# A nanobody against the flagellar protein FliT

The starting design was a 112-residue nanobody set against a largely helical surface of FliT, a flagellar protein from Clostridium.

Target sequence: MIKEYLLKYKGLTEAIIVNIKNDLDAETLMQKRGEILVKLLEDTSFNKQEIKNTYIRLSLESLDKILKEEINNARERNKEAIKEMKLRKNANSAYVKNINSINIFNKKI

Starting nanobody: EVQLVESGGGLVQAGGSLRLSCVASGITFSMDTMAWYRQPPGNERDWVATIKKDYSSYADSVKGRFTVSRDNAKNTLYLQMNSLEPEDTATYYCWDIERDIWGQGTLVTVSS

Folding the sequences together gives this model.
């Protein structure tokens, strides 16, 4: 069960990286990834040491760092778009809210 | 009933080519993130390629040799595999990531 969950976590992270790099929507995938983390961390029936060992074995720390970098790169791209909108006197708070959703996701990893 | 069915696997000599198909039934996957994974004998399932809309990405080990594509009219995902190596021997699976649906897999054996 732990290995199956972490293999799915890995696949979701790989797919999110692809979507973020190409400015595609990743909200559903991020939600599914977050649900796995909640299941693994809050269900006391799971052995915490086995979770840690499997996370290391699958090299998930380096993959999570790549995702964090790609979220930051997307944030920088969106900051430039927001700056251009402000110069045209059309501030779109919904656009900034989407950037913040990416940043909140980054805090959870 | 929702199913993904892979086909096109088989025995091929090193340097050869194969095209795998993944046909979806009971769903339309045109907006979904789709992926190919492979499981070498006795090993873990490894990522091969991912596609969403017109954007794709590949594992380093297959870049330049494999191409993922999609025909939305036929509800079919493809994996074109060129310059096959013995290390490409595996069962290949397609995955609809948003729906969390896997196919049954198709075996590719690459002989030296």
């Amino acid at each position: 069960m732990i290995k199956e969950y972490l293999l799915k976590y890995k696949g979701l992270t790989e797919a999110i990286i692809v979507n973020i790099k190409n400015d595609l929507d990743a909200e559903t995938l991020m939600q599914k990834r977050g649900e796995i983390l909640v299941k693994l961390l809050e269900d006391t029936s799971f052995n915490k040491q086995e979770i840690k060992n499997t996370y290391i074995r699958l090299s998930l720390e380096s993959l999570d760092k790549i995702l964090k970098e790609e979220i930051n790169n997307a944030r920088e791209r969106n900051k430039e778009a927001i700056k251009e909108m402000k110069l045209r006197k059309n501030a779109n708070s919904a656009y900034v809210k989407n950037i913040n959703s990416i940043n909140i996701f980054n805090k959870k990893i | 009933e929702v199913q993904l069915v892979e086909s096109g696997g088989g025995l091929v000599q090193a340097g050869g080519s194969l095209r795998l198909s993944c046909v979806a039934s009971g769903i339309t996957f045109s907006m979904d993130t789709m992926a190919w994974y492979r499981q070498p004998p006795g090993n873990e399932r490894d990522w091969v390629a991912t596609i969403k809309k017109d954007y794709s990405s590949y594992a380093d080990s297959v870049k330049g040799r494999f191409t993922v594509s999609r025909d939305n009219a036929k509800n079919t995902l493809y994996l074109q595999m060129n310059s096959l190596e013995p290390e490409d021997t595996a069962t290949y699976y397609c995955w609809d990531i948003e729906r969390d649906i896997w196919g049954q897999g198709t075996l590719v054996t690459v002989s030296s």

All structures and binding effects described here were computed, not measured. Residues are numbered sequentially along each chain, without an antibody numbering scheme.

In CDR1, Thr33 rested on target Ala15. In CDR2, Thr50 met target Ala15 and Val18, while Lys52, Lys53 and Tyr55 gathered around target Leu24, a loop residue. CDR3 reached target Lys8, Gly11, Leu12, Leu29 and Lys32. From the framework, Tyr37 and Trp47 contacted target Glu14, and Glu44 paired with target Lys3.

## 1. D100K

The D100K variant was predicted to bind far less avidly than the running best, here the starting design. Asp100 in CDR3 had formed a salt bridge with target Lys8. Lysine probably turned that attraction into repulsion, and the binder could no longer be placed reliably.

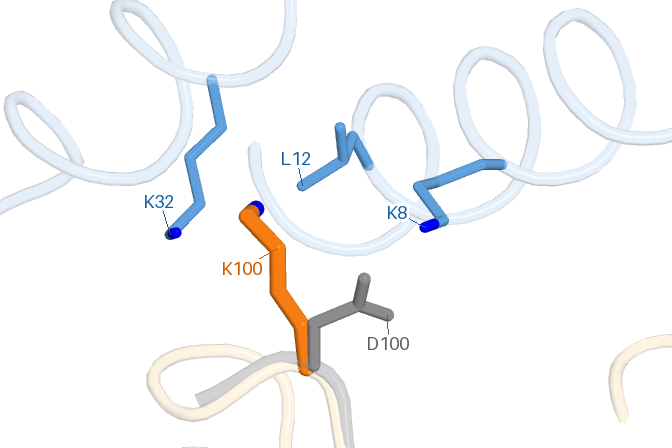
D100K laid onto the earlier pose, with the old side chain gray, the new one orange, and target Lys8, Leu12 and Lys32 blue. The close-ups each come from a single predicted structure, whose polar contacts are dashed; the description keeps to bonds found in a majority of the models.

## 2. K52N

The binder bearing K52N was expected to engage the target about as tightly as the running best. Lys52 in CDR2 had lain against target Asn19 and Leu24. Asparagine kept the Leu24 contact and hydrogen-bonded to Asn19, while binder Tyr37 lost its bond to target Glu14. Gain and loss may have cancelled, and the mutation was not kept.

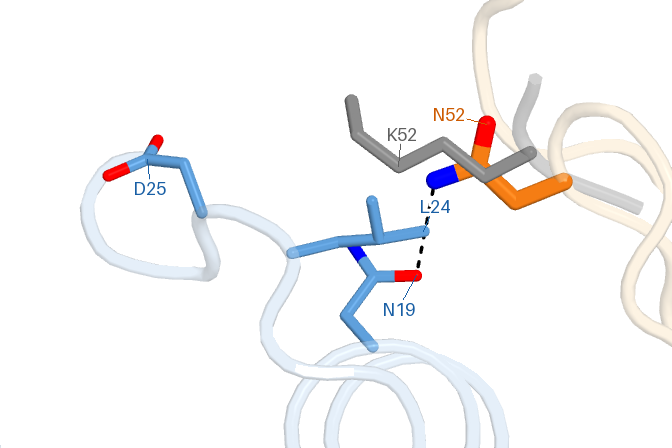
K52N beside target Asn19, Leu24 and Asp25.

## 3. D54E/S57R

The computed effect of D54E/S57R was to improve binding. In CDR2, Ser57 had only grazed target Val18, whereas arginine lay along Ile17 and Val18 and formed a salt bridge with Glu14. Its long stem and charged tip appeared to suit this mixed patch, despite the like charge of target Lys21 nearby. Binder Tyr37 switched its hydrogen bond from target Glu14 to the Leu7 backbone, and binder Asp100 lost its packing against target Lys8.

Position 54 made no lasting contact before or after, although this pair alone could not separate the two effects. Both mutations entered the running best.

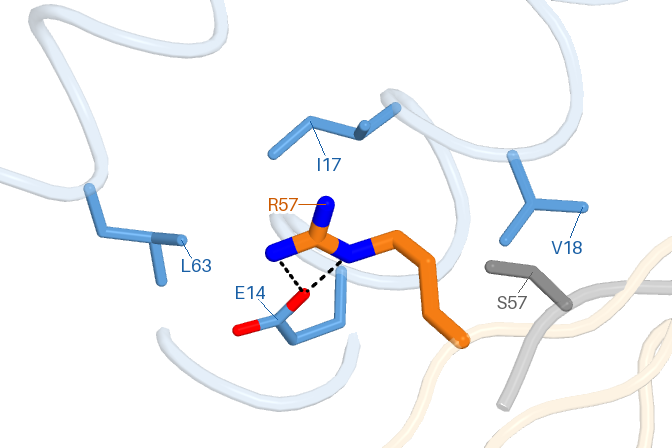
S57R with target Glu14, Ile17, Val18 and Leu63.

## 4. Y55N

In the Y55N variant, the modelled interaction was weakened. Tyr55 in CDR2 had covered target Asn22 and Leu24, but asparagine reached only Asn22, suggesting that the ring supplied useful nonpolar surface. Binder Thr33, Tyr37 and Lys53 also lost contacts, although Glu44 gained a salt bridge with target Lys3.

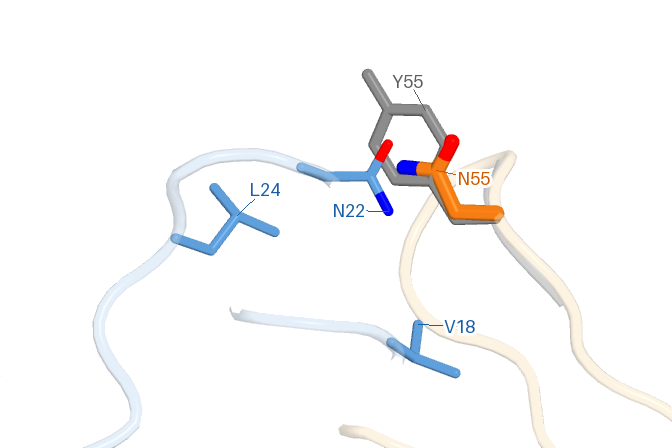
Y55N near target Val18, Asn22 and Leu24.

## 5. R57S

The R57S variant was predicted to bind less avidly than the running best. Serine gave up the salt bridge to target Glu14 and the contact with Ile17, and merely brushed Val18. Because binder Glu54 stayed in place, this reversal isolated a contribution from Arg57, which was retained.

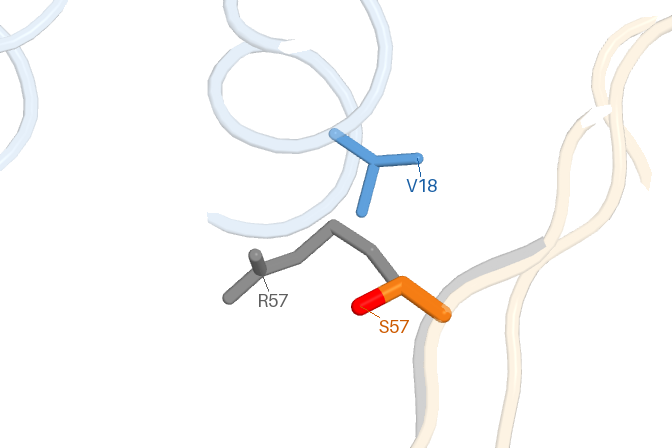
R57S beside target Val18, with the old binder laid onto the new pose.

## 6. T33V

The binder bearing T33V was modelled as engaging the target about as tightly as the running best. In that design, Thr33 in CDR1 touched target Ala15 and hydrogen-bonded to Asn19. The similarly sized valine kept only the Ala15 contact, so threonine's hydrogen bond apparently added little net benefit. Threonine stayed.

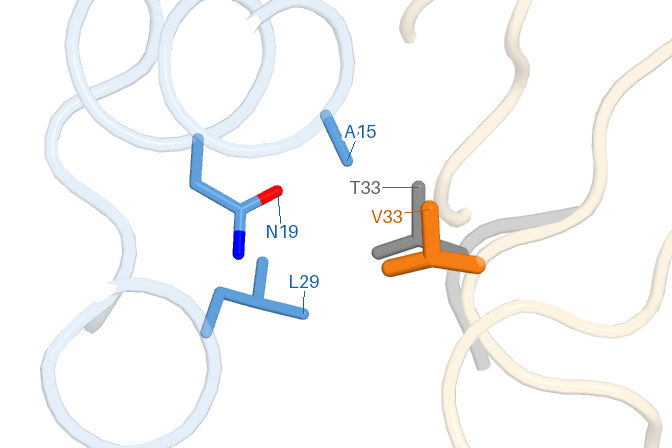
T33V with target Ala15, Asn19 and Leu29.

## 7. S56W

The predicted effect of S56W was to reduce binding sharply. Ser56 in CDR2 had skimmed target Val18, and tryptophan found no stable contact. Binder Thr33, Tyr37 and Lys53 lost contacts with target Asn19, Leu7 and Leu24, respectively, so the bulky ring may have disturbed how the binder sat.

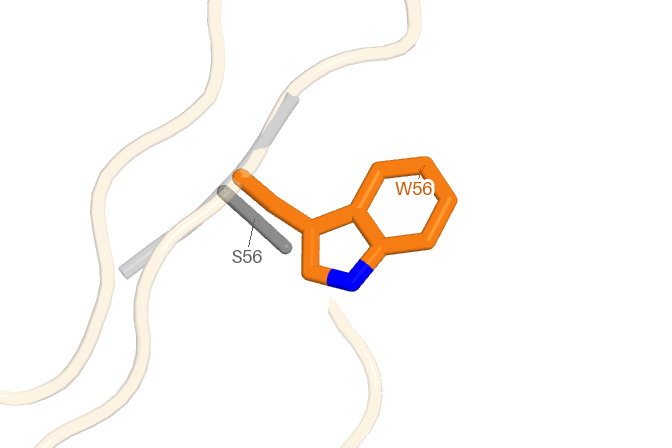
S56W, with no target residue close enough to be drawn.

## 8. T50W/K52N

In the T50W/K52N variant, the computed interaction was greatly weakened. Thr50 had fitted against target Ala15 and Val18, and Lys52 against Asn19 and Leu24, but the variant had no dependable pose. Since K52N alone had been tolerated in the starting design, the likelier cause was tryptophan crowding the target helix.

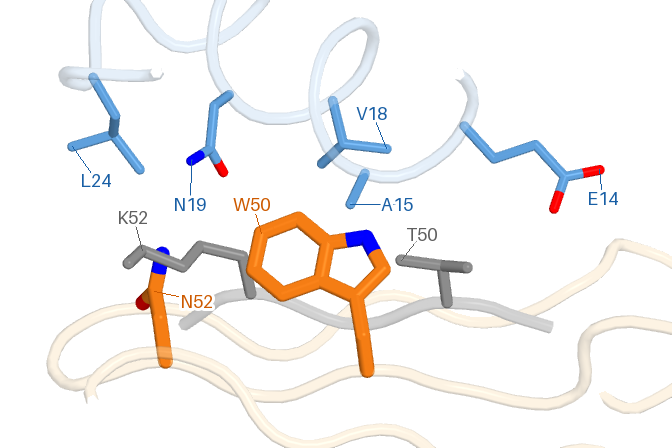
T50W/K52N with target Glu14, Ala15, Val18, Asn19 and Leu24.

## 9. T33D/R99Q

The T33D/R99Q variant was expected to bind far less avidly than the running best. Thr33 had contacted target Ala15 and Asn19, while Arg99 in CDR3 had scarcely reached target Lys32. No convincing binding arrangement emerged. Burying a charge beside Ala15 could have been costly, but neither mutation was tested alone.

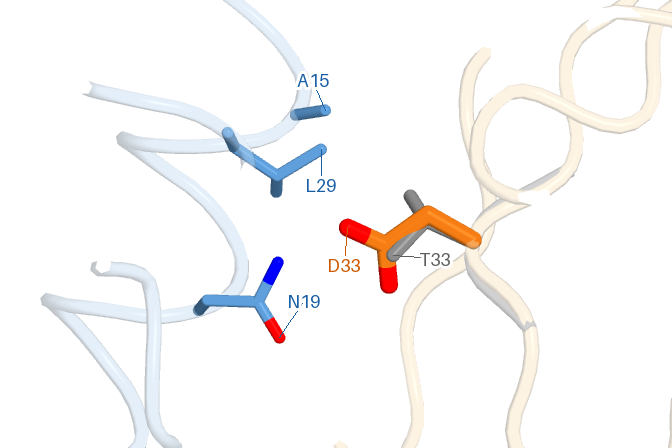
T33D laid onto the earlier pose, near target Ala15, Asn19 and Leu29.

## 10. K52L/R99L

The binder bearing K52L/R99L was predicted to engage the target less tightly than the running best. Leu52 made only glancing contact with target Val18, Asn19 and Leu24, and Leu99 lost arginine's faint touch on target Lys32. Binder Thr33, Tyr37 and Lys53 also shed contacts. Position 52 may prefer a polar residue beside Asn19, though the second mutation clouded that inference.

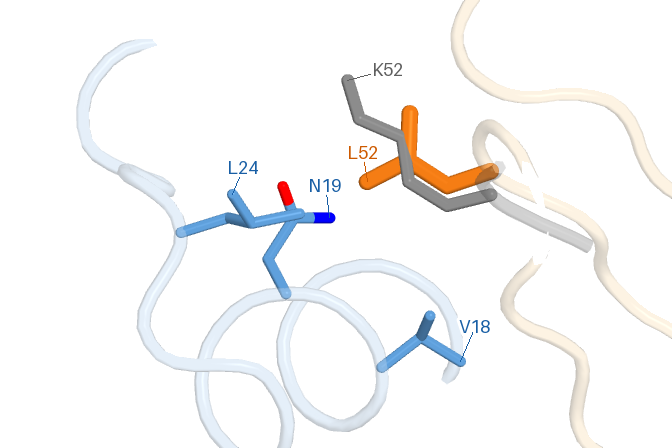
K52L beside target Val18, Asn19 and Leu24.

## 11. F29I/K53L

What F29I/K53L did to predicted binding was improve it, and both mutations were carried forward. Position 29 in CDR1 had no persistent target contact with either side chain. In CDR2, Leu53 rested on target Leu24, as lysine had. A nonpolar partner plausibly suited that leucine better, but an indirect effect of Ile29 remained possible.

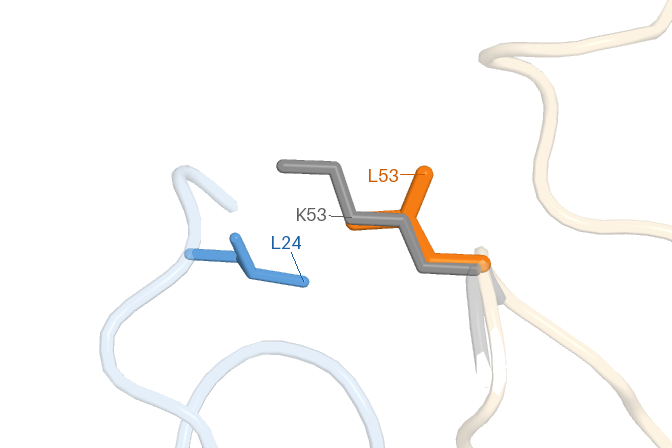
K53L beside target Leu24.

## 12. T33N

In the T33N variant, the modelled interaction was strengthened, making it the running best. Like threonine, asparagine touched target Ala15 and hydrogen-bonded to Asn19, while binder Lys52 lost its contact with that residue. The amide may have offered better bonding geometry, but the contacts alone did not explain the gain.

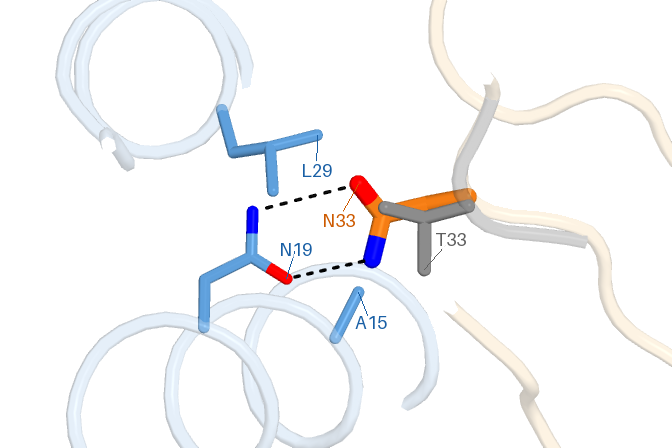
T33N with target Ala15, Asn19 and Leu29.

## 13. L53M/D100G

The L53M/D100G variant was predicted to bind far less avidly than the running best. Neither new residue held a contact, so both the packing of Leu53 on target Leu24 and the salt bridge from Asp100 to target Lys8 disappeared. Binder Glu98 and Trp102 also came away from target Leu29 and Lys8, respectively. The lost salt bridge echoed D100K, though either mutation could have contributed.

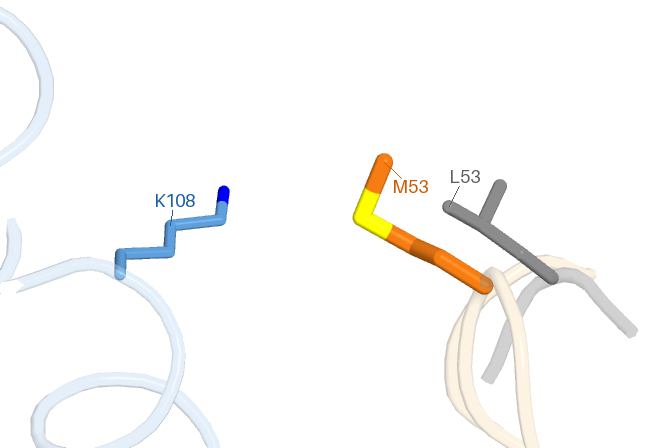
L53M with target Lys108, the old binder laid onto the new pose.

## 14. E98D

The binder bearing E98D was computed to engage the target more tightly than the running best, and it took that place. In CDR3, aspartate preserved the negative charge and the backbone hydrogen bond with target Lys32, but lost glutamate's contact with Leu29. Binder Trp102 also lost its contact with target Lys8. These changes offered no clear reason for the improvement.

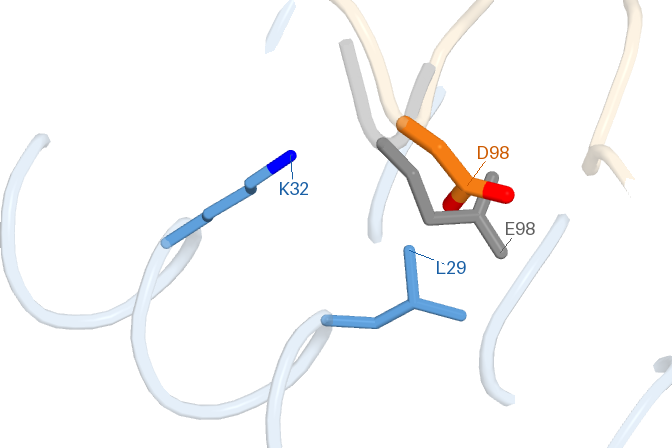
E98D near target Leu29 and Lys32.

## 15. N33K/S56D

The expected effect of N33K/S56D was a large reduction in binding. Asn33 had contacted target Ala15 and Asn19, and Ser56 had lightly touched Val18, but the variant could not be positioned with confidence. Either new charge might have been poorly accommodated near this partly nonpolar surface.

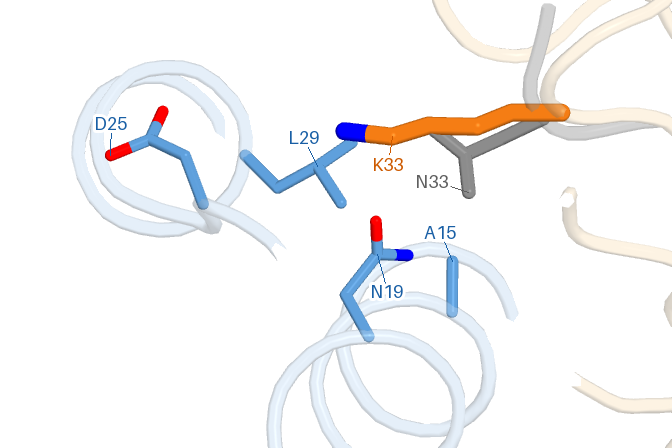
N33K laid onto the earlier pose, with target Ala15, Asn19, Asp25 and Leu29.

## 16. R57W

In the R57W variant, the predicted interaction was greatly weakened. Tryptophan still covered target Ile17 and Val18 but could not form arginine's salt bridge with Glu14. Binder Asn33 and Tyr37 lost their hydrogen bonds to target Asn19 and the Leu7 backbone, although Asp100 regained packing against target Lys8. Nonpolar contact alone seemed insufficient here, and the rigid ring may have shifted the interface.

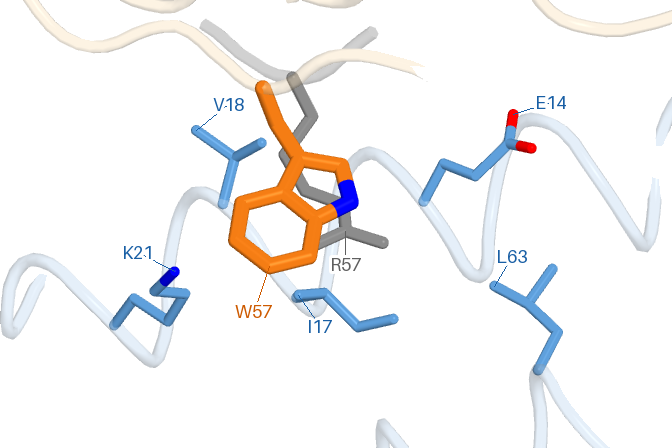
R57W among target Glu14, Ile17, Val18, Lys21 and Leu63.

## What this target wants from a binder

The best design was variant 14, which carried F29I/T33N/K53L/D54E/S57R/E98D. It was predicted to bind far better than the starting design, and its interface was modelled with confidence.

Final nanobody: EVQLVESGGGLVQAGGSLRLSCVASGITISMDNMAWYRQPPGNERDWVATIKLEYSRYADSVKGRFTVSRDNAKNTLYLQMNSLEPEDTATYYCWDIDRDIWGQGTLVTVSS

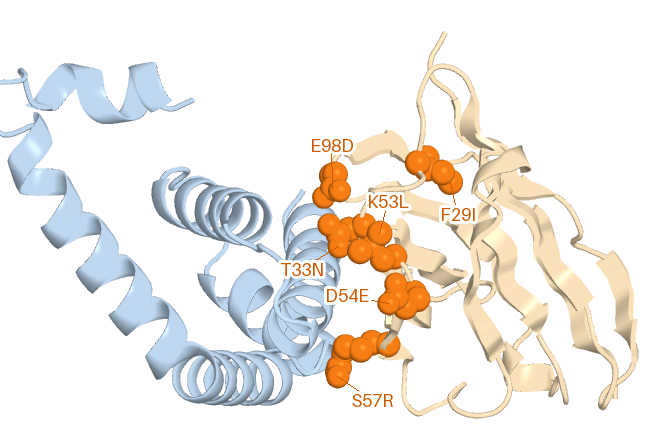
The whole final complex, with the target pale blue, the binder pale orange and side chains that differ from the start as orange spheres.

The predictions favored complementary charges at two binder positions: arginine at 57, pairing with target Glu14 while lying across Ile17 and Val18, and aspartate at 100, facing target Lys8. Around target Leu24, they favored tyrosine at 55 and leucine at 53, although the latter's benefit was never separated from that of Ile29. Asparagine was preferred at 33, beside target Ala15 and Asn19, and aspartate at 98, beside target Lys32. Binder Tyr37, Glu44, Asp46, Trp47, Trp95 and Ile97 also carried the final interface, but were never varied.

The predictions argued against reversing the charge at 100 and against tryptophan at 56 or 57. Less certainly, because the evidence came from paired mutations, they also disfavored bulk at 50, leucine at 52 and either charge at 33.